Substitutions in a minibinder against an Actinoplanes oxidoreductase

The target was an SDR family NAD(P)-dependent oxidoreductase from Actinoplanes.

Target sequence: MRDGLGRAQTVLVLGGTSEIGAAVADALVPAGGTIILAGRDPAMLDTAAARLRPGRHVETVAYEATGTAAATVDVLTAAAAQAGDLDVVVLCVGALTGEPSIGADSTAAEHALQTNMLGPMLAVHATAQRLRRQGHGTLVVFSSVSAVRARPRLLTYGVAKSALDAYARHIGVSLRGSGARVLVVRPGHVRTRMTAGLAEPPFTTTVQAVAATVARALRRGSAVTYAPAMLRPVVAGLRLLPATIFNRVTELKAAPRRGGAPSAETITEPRNR

Starting binder sequence: MEVILIYKKDGKIKLPKFKNEAKKANIDVARRVAERYIKRQLKRESAPLKFEKIGNRVYVKIEL

Here is the predicted structure of the unmutated complex.
Amino acid sequence: MRDGLGRAQTVLVLGGTSEIGAAVADALVPAGGTIILAGRDPAMLDTAAARLRPGRHVETVAYEATGTAAATVDVLTAAAAQAGDLDVVVLCVGALTGEPSIGADSTAAEHALQTNMLGPMLAVHATAQRLRRQGHGTLVVFSSVSAVRARPRLLTYGVAKSALDAYARHIGVSLRGSGARVLVVRPGHVRTRMTAGLAEPPFTTTVQAVAATVARALRRGSAVTYAPAMLRPVVAGLRLLPATIFNRVTELKAAPRRGGAPSAETITEPRNR
Amino acid sequence: MEVILIYKKDGKIKLPKFKNEAKKANIDVARRVAERYIKRQLKRESAPLKFEKIGNRVYVKIEL
């Protein structure tokens, strides 16, 4: 159960190697509480668990979101069996893989859509079903500002996140009255291991600031939050631009400045396996 | 049907999975799978078990 300060006794992180996911768990779970990190890479899970463990019960479990809900159902069932009811489930799966070439076969596009759309959407579905049966708990879904208006250099990623964002929001509506809830988080550029060395656009933030924003949104019972909050009016303004101007502005900001990739980093990108 | 065993070891949750040709989720089959695993892989005589059926799957919590 969450306390009055937006804290949670039991948090499951789907995508447990995510620095953002770990920061959210750290911010939400008080001493004596339980964190379960579910992810692909056992060494990265062990490292994340060790950093979180002082004063808490921290467990890890192998997990990969796939084209079926089965792996997510397995992990949800096991987490609940070990730790009881899940107060917060954080979904931090997906990867920023660059824009698939239209001149190549569809393999890269299929992978990008499976990783960022189908797998995460099925994880939303399975998690919502469990929280509804519990009669309480919150699913936190990491979307992106790119979900609101896809950029030309990240079109496939933006479209995938748009679908996930819409699905999670509609699942949240269907859960009204059940005691279960969904919070959709729309971060911009976040400083992580994956974004080290990349150019930092305006409104770049940290994993700790994102976690604080999530905790605040949970206390308020929000359905959608931006991280940082100032991105809400910025993104609203960008939605109003003519396509020619929007494409021009986002191409200029995507250009590399110091040898890094031009793409903005995602919060849900899994670390090395 | 599938049987999924659940236990904790050294701060890790383990989820070994077993396929069985039974048409429907069957707790007696799941119990036998768990008991064999406990003896052969966990090197224990026995352990308390809790069961949950979801669709054509049986989850077995092994309490160590």
């Amino acid at each position: 159960m969450r306390d009055g300060l937006g804290r949670a006794q039991t948090v499951l992180v789907l995508g447990g190697t995510s620095e953002i996911g770990a920061a959210v768990a750290d911010a939400l779970v008080p001493a004596g509480g339980t964190i379960i990190l579910a992810g692909r890479d056992p060494a990265m899970l062990d490292t994340a668990a060790a950093r979180l463990r002082p004063g808490r019960h921290v467990e890890t479990v192998a997990y990969e979101a796939t084209g079926t809900a089965a792996a997510t159902v397995d992990v949800l069932t096991a987490a609940a069996a070990q730790a009881g009811d899940l107060d917060v489930v954080v979904l931090c799966v997906g990867a920023l893989t660059g824009e698939p070439s239209i001149g190549a076969d569809s393999t890269a596009a299929e992978h990008a859509l499976q990783t960022n759309m189908l797998g995460p959407m099925l994880a939303v579905h399975a998690t919502a079903q469990r929280l509804r049966r519990q009669g309480h708990g919150t699913l936190v879904v990491f979307s992106s500002v790119s979900a609101v208006r896809a950029r030309p250099r990240l079109l496939t990623y933006g479209v995938a996140k748009s679908a996930l964002d819409a699905y999670a929001r509609h699942i949240g509506v269907s859960l009204r009255g059940s005691g279960a809830r969904v919070l959709v988080v729309r971060p911009g550029h976040v400083r992580t291991r994956m974004t080290a060395g990349l150019a930092e656009p305006p409104f770049t933030t940290t994993v700790q600031a994102v976690a604080a924003t999530v905790a605040r949104a949970l206390r308020r019972g929000s359905a959608v939050t931006y991280a940082p909050a100032m991105l809400r009016p910025v993104v609203a303004g960008l939605r109003l631009l003519p396509a020619t101007i929007f494409n021009r502005v986002t191409e200029l900001k995507a250009a590399p400045r110091r040898g890094g990739a031009p793409s903005a980093e995602t919060i849900t990108e899994p670390r090395n396996r | 049907m599938e049987v999924i065993l659940i236990y904790k070891k050294d701060g890790k949750i383990k989820l070994p999975k077993f396929k069985n040709e039974a048409k429907k989720a069957n707790i007696d089959v799941a119990r036998r799978v768990a008991e064999r695993y406990i003896k052969r892989q966990l090197k224990r005589e026995s352990a308390p078990l809790k069961f949950e059926k979801i669709g054509n799957r049986v989850y077995v919590k092994i309490e160590l």

All structures and outcomes described here were computed, and none was measured in an experiment.

The first mutant changed the binder's Glu52 to Lys, Arg57 to Phe and Lys61 to Arg, and was expected to hurt greatly compared with the starting design. It had no reliable placement on the target. Glu52 had formed a salt bridge with the target's Arg130, while Arg57 had paired with the target's Asp74 and hydrogen-bonded to the backbone of its Ala70. Lysine would repel Arg130, and phenylalanine can supply neither charge nor a side-chain hydrogen bond, so either could have been responsible. The starting design remained the running best.

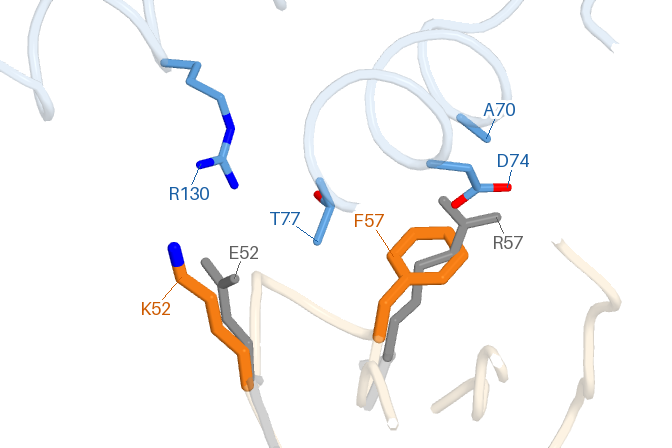
Arg57 to Phe and Glu52 to Lys are overlaid on the earlier pose near the target's Ala70, Asp74 and Arg130, with old side chains gray, new ones orange and target residues blue. Each close-up shows one of several predicted models, with close polar atoms joined by dashes; only those that persist from model to model count as bonds in the text.

Lys9 to Glu, Lys12 to Arg and Glu45 to Lys came next, and together were expected to help. Binder positions 9 and 45 had no lasting contact with the target before or after. In the second strand, Arg12 kept the salt bridge that lysine had made with the target's Asp46. Arginine's broad, charged tip suits a carboxylate, but the contacts did not explain the gain. This mutant became the running best, carrying all three substitutions forward.

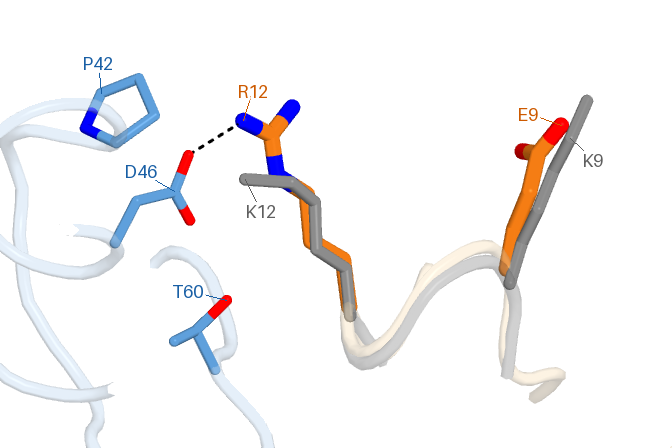
Lys12 to Arg and Lys9 to Glu are shown with the target's Pro42, Asp46 and Thr60.

A mutant combining Lys43 to Gly, Lys45 to Glu and Glu63 to Lys was expected to hurt severely. Its position on the target became uncertain, although none of these loop residues had been in steady contact with it. An effect on the binder's own fold or charge distribution was possible, but the interface offered no explanation.

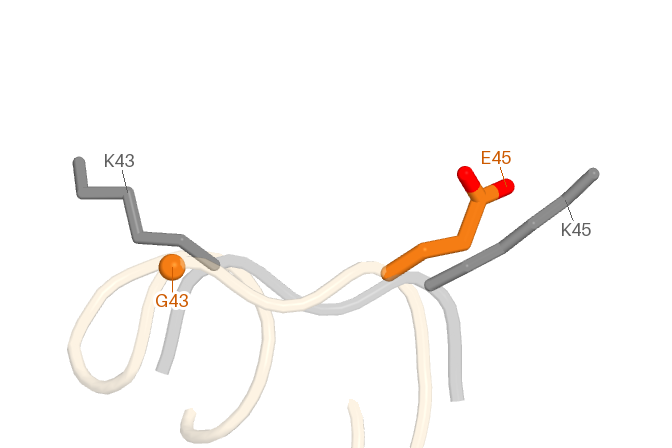
Lys43 to Gly and Lys45 to Glu are shown, with no target residue near enough to draw.

With Tyr7 to Asn, Lys8 to His and Arg12 to Trp, the expectation was again of great harm, and no dependable binding arrangement emerged. The binder's Tyr7 had only grazed the target's Gln82, but Lys8 and Arg12 had formed salt bridges with the target's Glu59 and Asp46, respectively. Histidine is mostly uncharged at neutral pH and tryptophan is uncharged, so losing those pairings was a plausible cause.

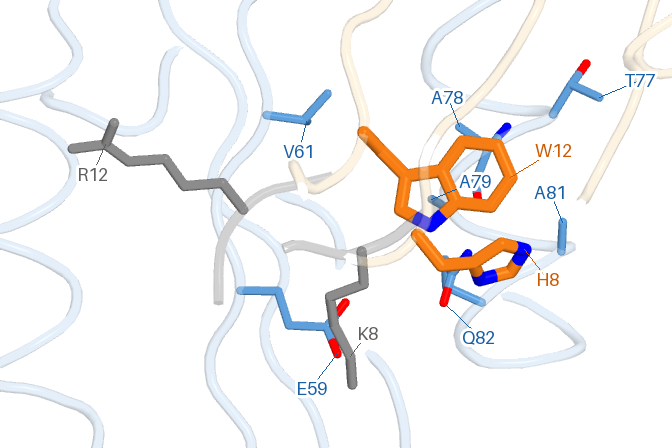
Arg12 to Trp and Lys8 to His are overlaid on the earlier pose, with the target's Glu59, Val61 and Gln82.

Arg12 to Lys, Leu15 to Ile and Val29 to Ile were jointly expected to hurt. Lys12 preserved the salt bridge to the target's Asp46, and binder position 29, in the helix, stayed out of steady contact. Leu15 had rested against the target's Val61, Asp74 and Ala78, whereas isoleucine, which branches closer to the backbone, only brushed that patch. The binder's Ile54 also lost its packing against the target's Val73. Looser packing may have contributed, as may the return to lysine. The running best was kept.

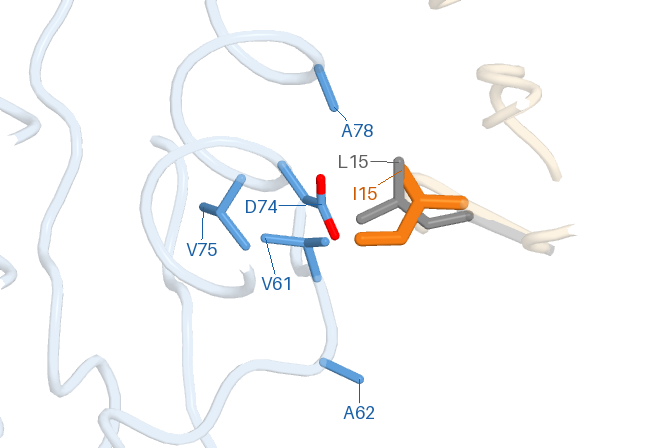
Leu15 to Ile is shown beside the target's Val61, Asp74, Val75 and Ala78.

The next mutant carried Lys8 to Tyr, Arg12 to Gln and Leu15 to Ile, and was expected to hurt badly. It could not be placed with confidence. Tyrosine and glutamine can donate hydrogen bonds, but neither has the positive charge that had faced the target's Glu59 and Asp46. Their polarity was perhaps an inadequate replacement, although the change at binder position 15 could also have mattered.

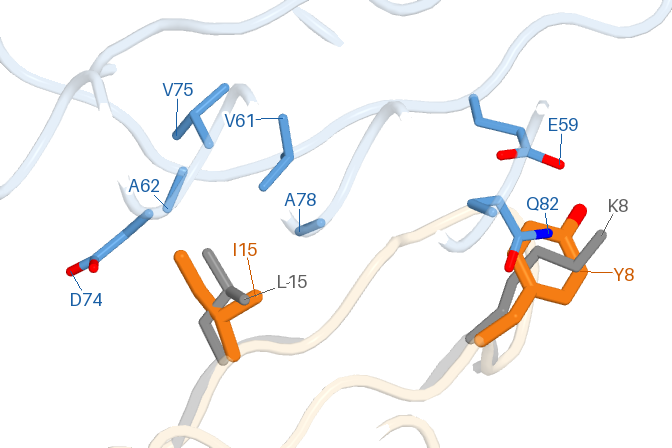
Leu15 to Ile and Lys8 to Tyr are shown with the target's Glu59, Val61, Asp74 and Ala78.

Tyr7 to Phe, Leu15 to Phe and Tyr59 to Trp made a mutant that was expected to hurt a great deal, with no trustworthy complex. The binder's Tyr59 had lain against the target's Asp74 and Thr77 while hydrogen-bonding to Asp74. Tryptophan lacks that hydroxyl and is bulkier, and phenylalanine would need more room than Leu15 had occupied beside the target's Ala78. Crowding and a lost hydrogen bond were both reasonable suspects.

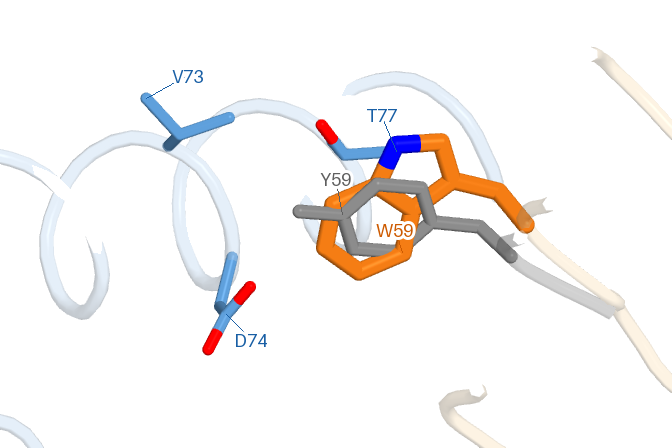
Tyr59 to Trp is overlaid on the earlier pose beside the target's Val73, Asp74 and Thr77.

Ile6 to Val, Lys8 to Arg and Leu15 to Ile were expected to make little difference overall. The smaller Val6 still met the target's Ala78 and Gln82 but gave up packing against its Thr77, and Ile15 again made only glancing contact. Arg8 retained the salt bridge with the target's Glu59 and added packing and a hydrogen bond to its Gln82. These gains may have offset the losses, and isoleucine at position 15 was evidently tolerable in this company. None of the three was carried forward.

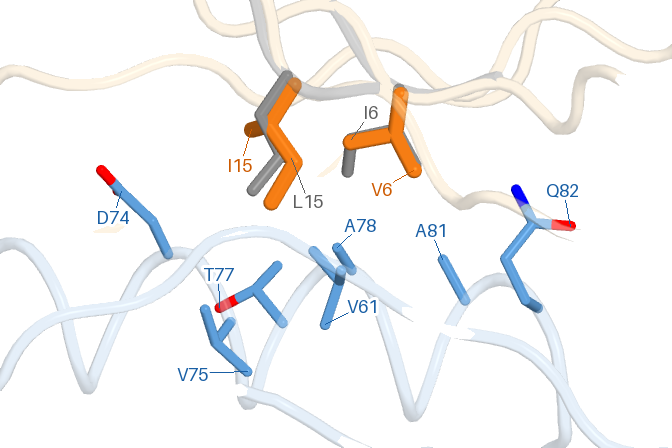
Leu15 to Ile and Ile6 to Val are shown with the target's Val61, Thr77, Ala78 and Gln82.

Changing Arg12 to Ser, Lys17 to Ser and Lys61 to Thr was expected to hurt heavily, and left the binding arrangement unresolved. Arg12 and Lys17 had paired with the target's Asp46 and Asp74, while Lys61 had rested on the target's Ala81 and hydrogen-bonded to its backbone. Short, neutral side chains probably lacked both the reach and the charge for these jobs.

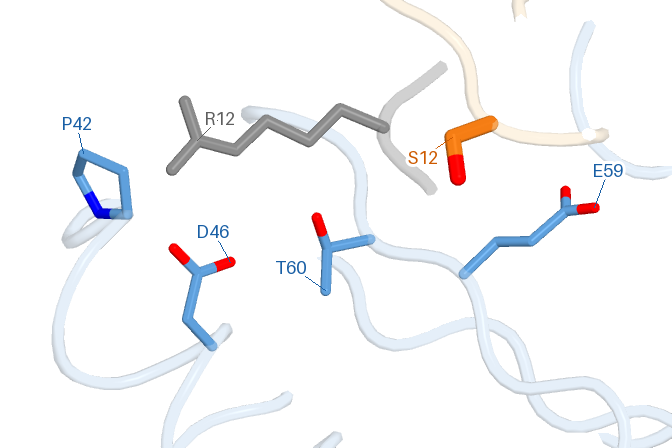
Arg12 to Ser is overlaid on the earlier pose near the target's Pro42, Asp46, Glu59 and Thr60.

For Arg12 to Gln, Ile13 to Phe and Ile54 to Phe, the forecast was that they would hurt greatly, and no convincing placement was found. The binder's Ile13 had nestled among the target's Ile36, Glu59, Val61 and Gln82, with its backbone hydrogen-bonded to that of the target's Thr60. Ile54 had covered the target's Val73. Aromatic rings may have been too large for these sites, but the charge facing the target's Asp46 disappeared at the same time.

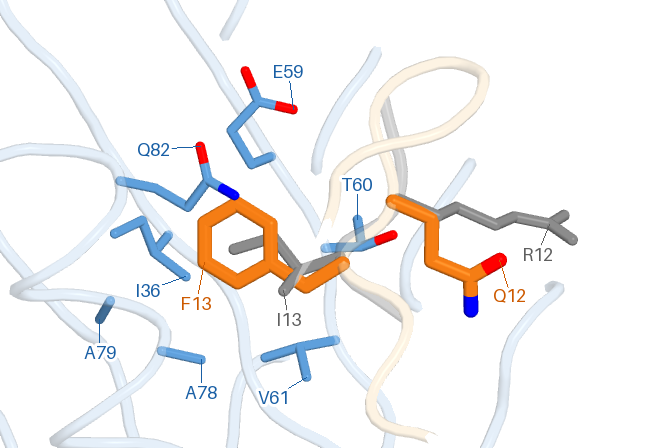
Ile13 to Phe and Arg12 to Gln are shown with the target's Ile36, Glu59, Thr60, Val61 and Gln82.

Another mutant combined Ile13 to Thr, Leu15 to Ile and Ile54 to Asp, and was expected to hurt sharply. Thr13 kept its backbone bond to the target's Thr60 and contact with Val61, and hydrogen-bonded to the target's Glu59, but lost the packing against its Ile36, Glu59 and Gln82. Ile15 sat against the target's Val61, Val75 and Ala78. Asp54 scarcely reached the target's Val73, and the binder's Arg57 stopped resting on the target's Ala70. The new hydrogen bond apparently could not compensate for the lost nonpolar contact.

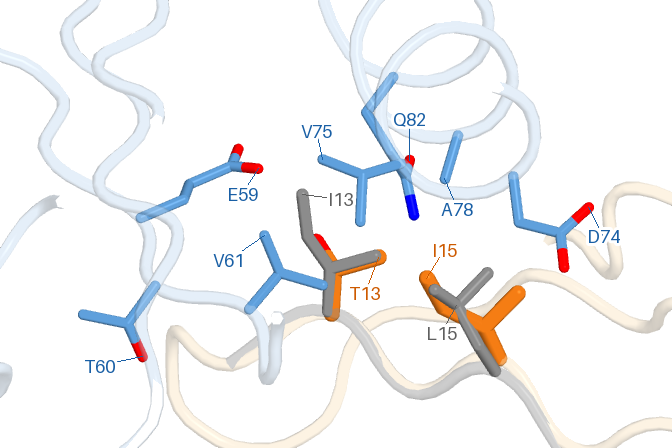
Ile13 to Thr and Leu15 to Ile are shown with the target's Glu59, Thr60, Val61 and Ala78.

Ile13 to Leu, Lys43 to Gly and Lys53 to Val were together expected to help. Leu13 kept the backbone bond to the target's Thr60 and the packing against its Val61 and Gln82, while trading its Ile36 and Glu59 for the helix residue Ala78. Nearby, the binder's Ile6 lost contact with the target's Gln82, and Leu15 with the target's Val61. Lys61 exchanged its hydrogen bond to the target's Ala81 backbone for packing against Gln82.

Leucine may have fitted better between the target's strand and helix, although binder positions 43 and 53 could have contributed without steady contact. Gly43 had also appeared in a much poorer mutant, a reminder not to judge a substitution by its companions. This mutant became the running best, with all three changes retained.

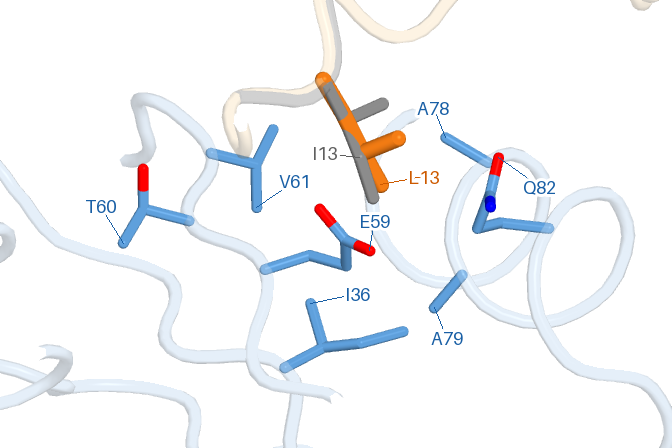
Ile13 to Leu is shown among the target's Ile36, Glu59, Thr60, Val61, Ala78 and Gln82.

From there, Leu13 to Ile, Leu15 to Ile and Tyr59 to Lys were expected to hurt substantially. The binder adopted a different pose, in which none of these positions held steady contact. Lysine might have seemed a natural partner for the target's Asp74, but it could not reproduce tyrosine's flat ring against Asp74 and Thr77. That loss, combined with reshaping both leucines, may have dislodged the binder.

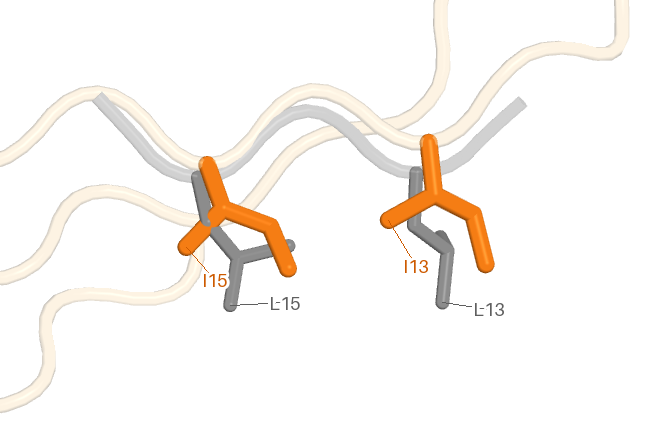
Leu13 to Ile and Leu15 to Ile are shown with the old binder overlaid on the new pose and no target residue near enough to draw.

Leu13 to Thr, Leu15 to Arg and Ile54 to Leu were likewise expected to hurt greatly. The binder again shifted, leaving all three positions without lasting target contacts. Both original leucines had leaned on the target's Ala78, and a small polar residue and a long charged one were probably ill suited to that nonpolar spot. The conservative change at position 54 could not be judged separately.

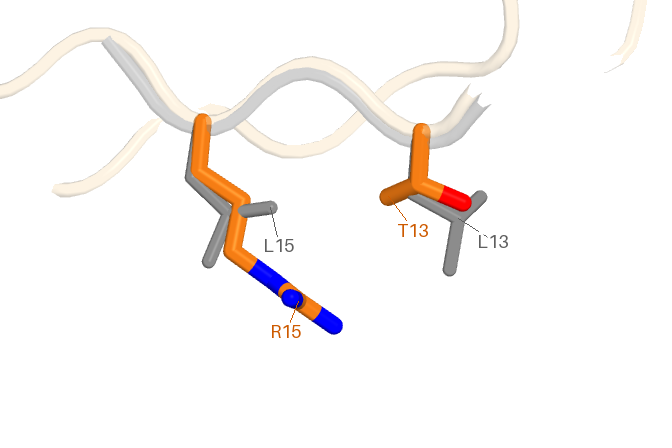
Leu13 to Thr and Leu15 to Arg are shown with the old binder overlaid on the new pose and no target residue within drawing range.

A mutant with Leu13 to Ile, Asn20 to Ser and Ile54 to Val was expected to hurt. Ile13 regained the target's Ile36 and Glu59 but left its Ala78, and the binder's Ile6 and Lys61 returned to their earlier contacts. The shorter Val54 only skimmed the target's Val73, while binder position 20 had no steady contact in either form. This fitted a preference for leucine at position 13, though reduced reach at position 54 could equally have explained it. The running best stood.

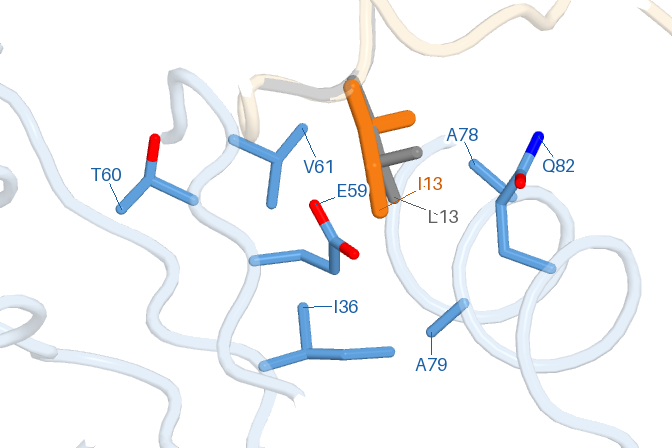
Leu13 to Ile is shown among the target's Ile36, Glu59, Thr60, Val61, Ala78 and Gln82.

Lys8 to Tyr, Lys17 to Tyr and Arg57 to Gln were expected to hurt severely. They removed the salt bridge from Lys8 to the target's Glu59 and those from Lys17 and Arg57 to its Asp74. In the resulting new pose, Tyr8 and Gln57 had no lasting partner, while Tyr17 lay against the target's Gly4 with a hydrogen bond between their backbones. The positive charges had probably helped to locate the binder at its original site.

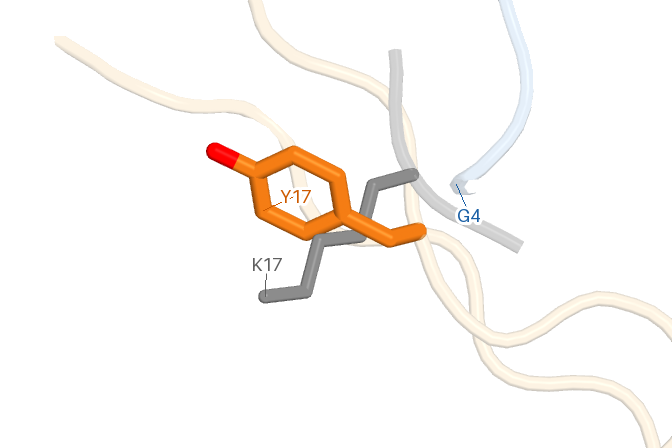
Lys17 to Tyr is shown near the target's Gly4, with the old binder overlaid on the new pose.

The best design overall carried Lys9 to Glu, Lys12 to Arg, Ile13 to Leu, Lys43 to Gly, Glu45 to Lys and Lys53 to Val. Together these were expected to help greatly relative to the start, and the interface was predicted with confidence. In this model, Arg12 also hydrogen-bonded to the target's Thr60, and Lys61 to the target's Gln82.

Final binder sequence: MEVILIYKEDGRLKLPKFKNEAKKANIDVARRVAERYIKRQLGRKSAPLKFEVIGNRVYVKIEL

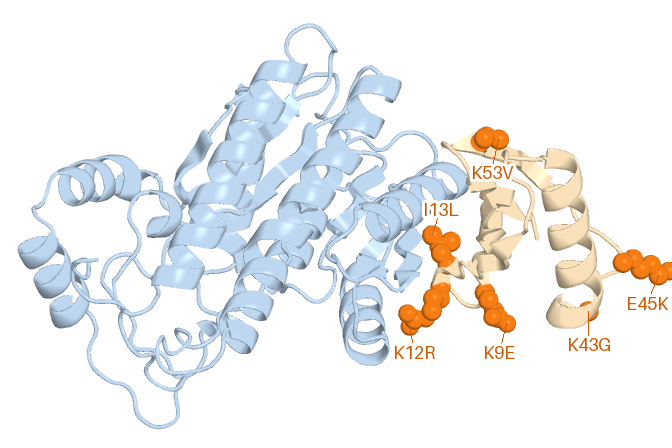
The whole final complex is shown with the target pale blue, the binder pale orange and side chains that differ from the start as orange spheres.

The predictions favored a binder whose backbone, at Gly11 and Leu13, hydrogen-bonded to the target's strand at Thr60, with medium-sized aliphatic side chains alongside. Leu13 covered the target's Val61, Ala78 and Gln82, Ile6 and Leu15 also leaned on its Ala78, and Ile54 reached its Val73. The binder's Tyr59 supplied a ring and hydroxyl at the target's Asp74, and Lys61 a long side chain across its Ala81 and Gln82.

Around this core, the predictions favored complementary charges: lysine or arginine at binder position 8 for the target's Glu59, Arg12 for its Asp46, Lys17 and Arg57 for its Asp74, and Glu52 for its Arg130. Because substitutions always came in groups, these preferences remained inferences. The changes to avoid, on this evidence, were neutralizing or reversing those charges, replacing Tyr59, and putting aromatic, polar or charged side chains at binder positions 13, 15 and 54.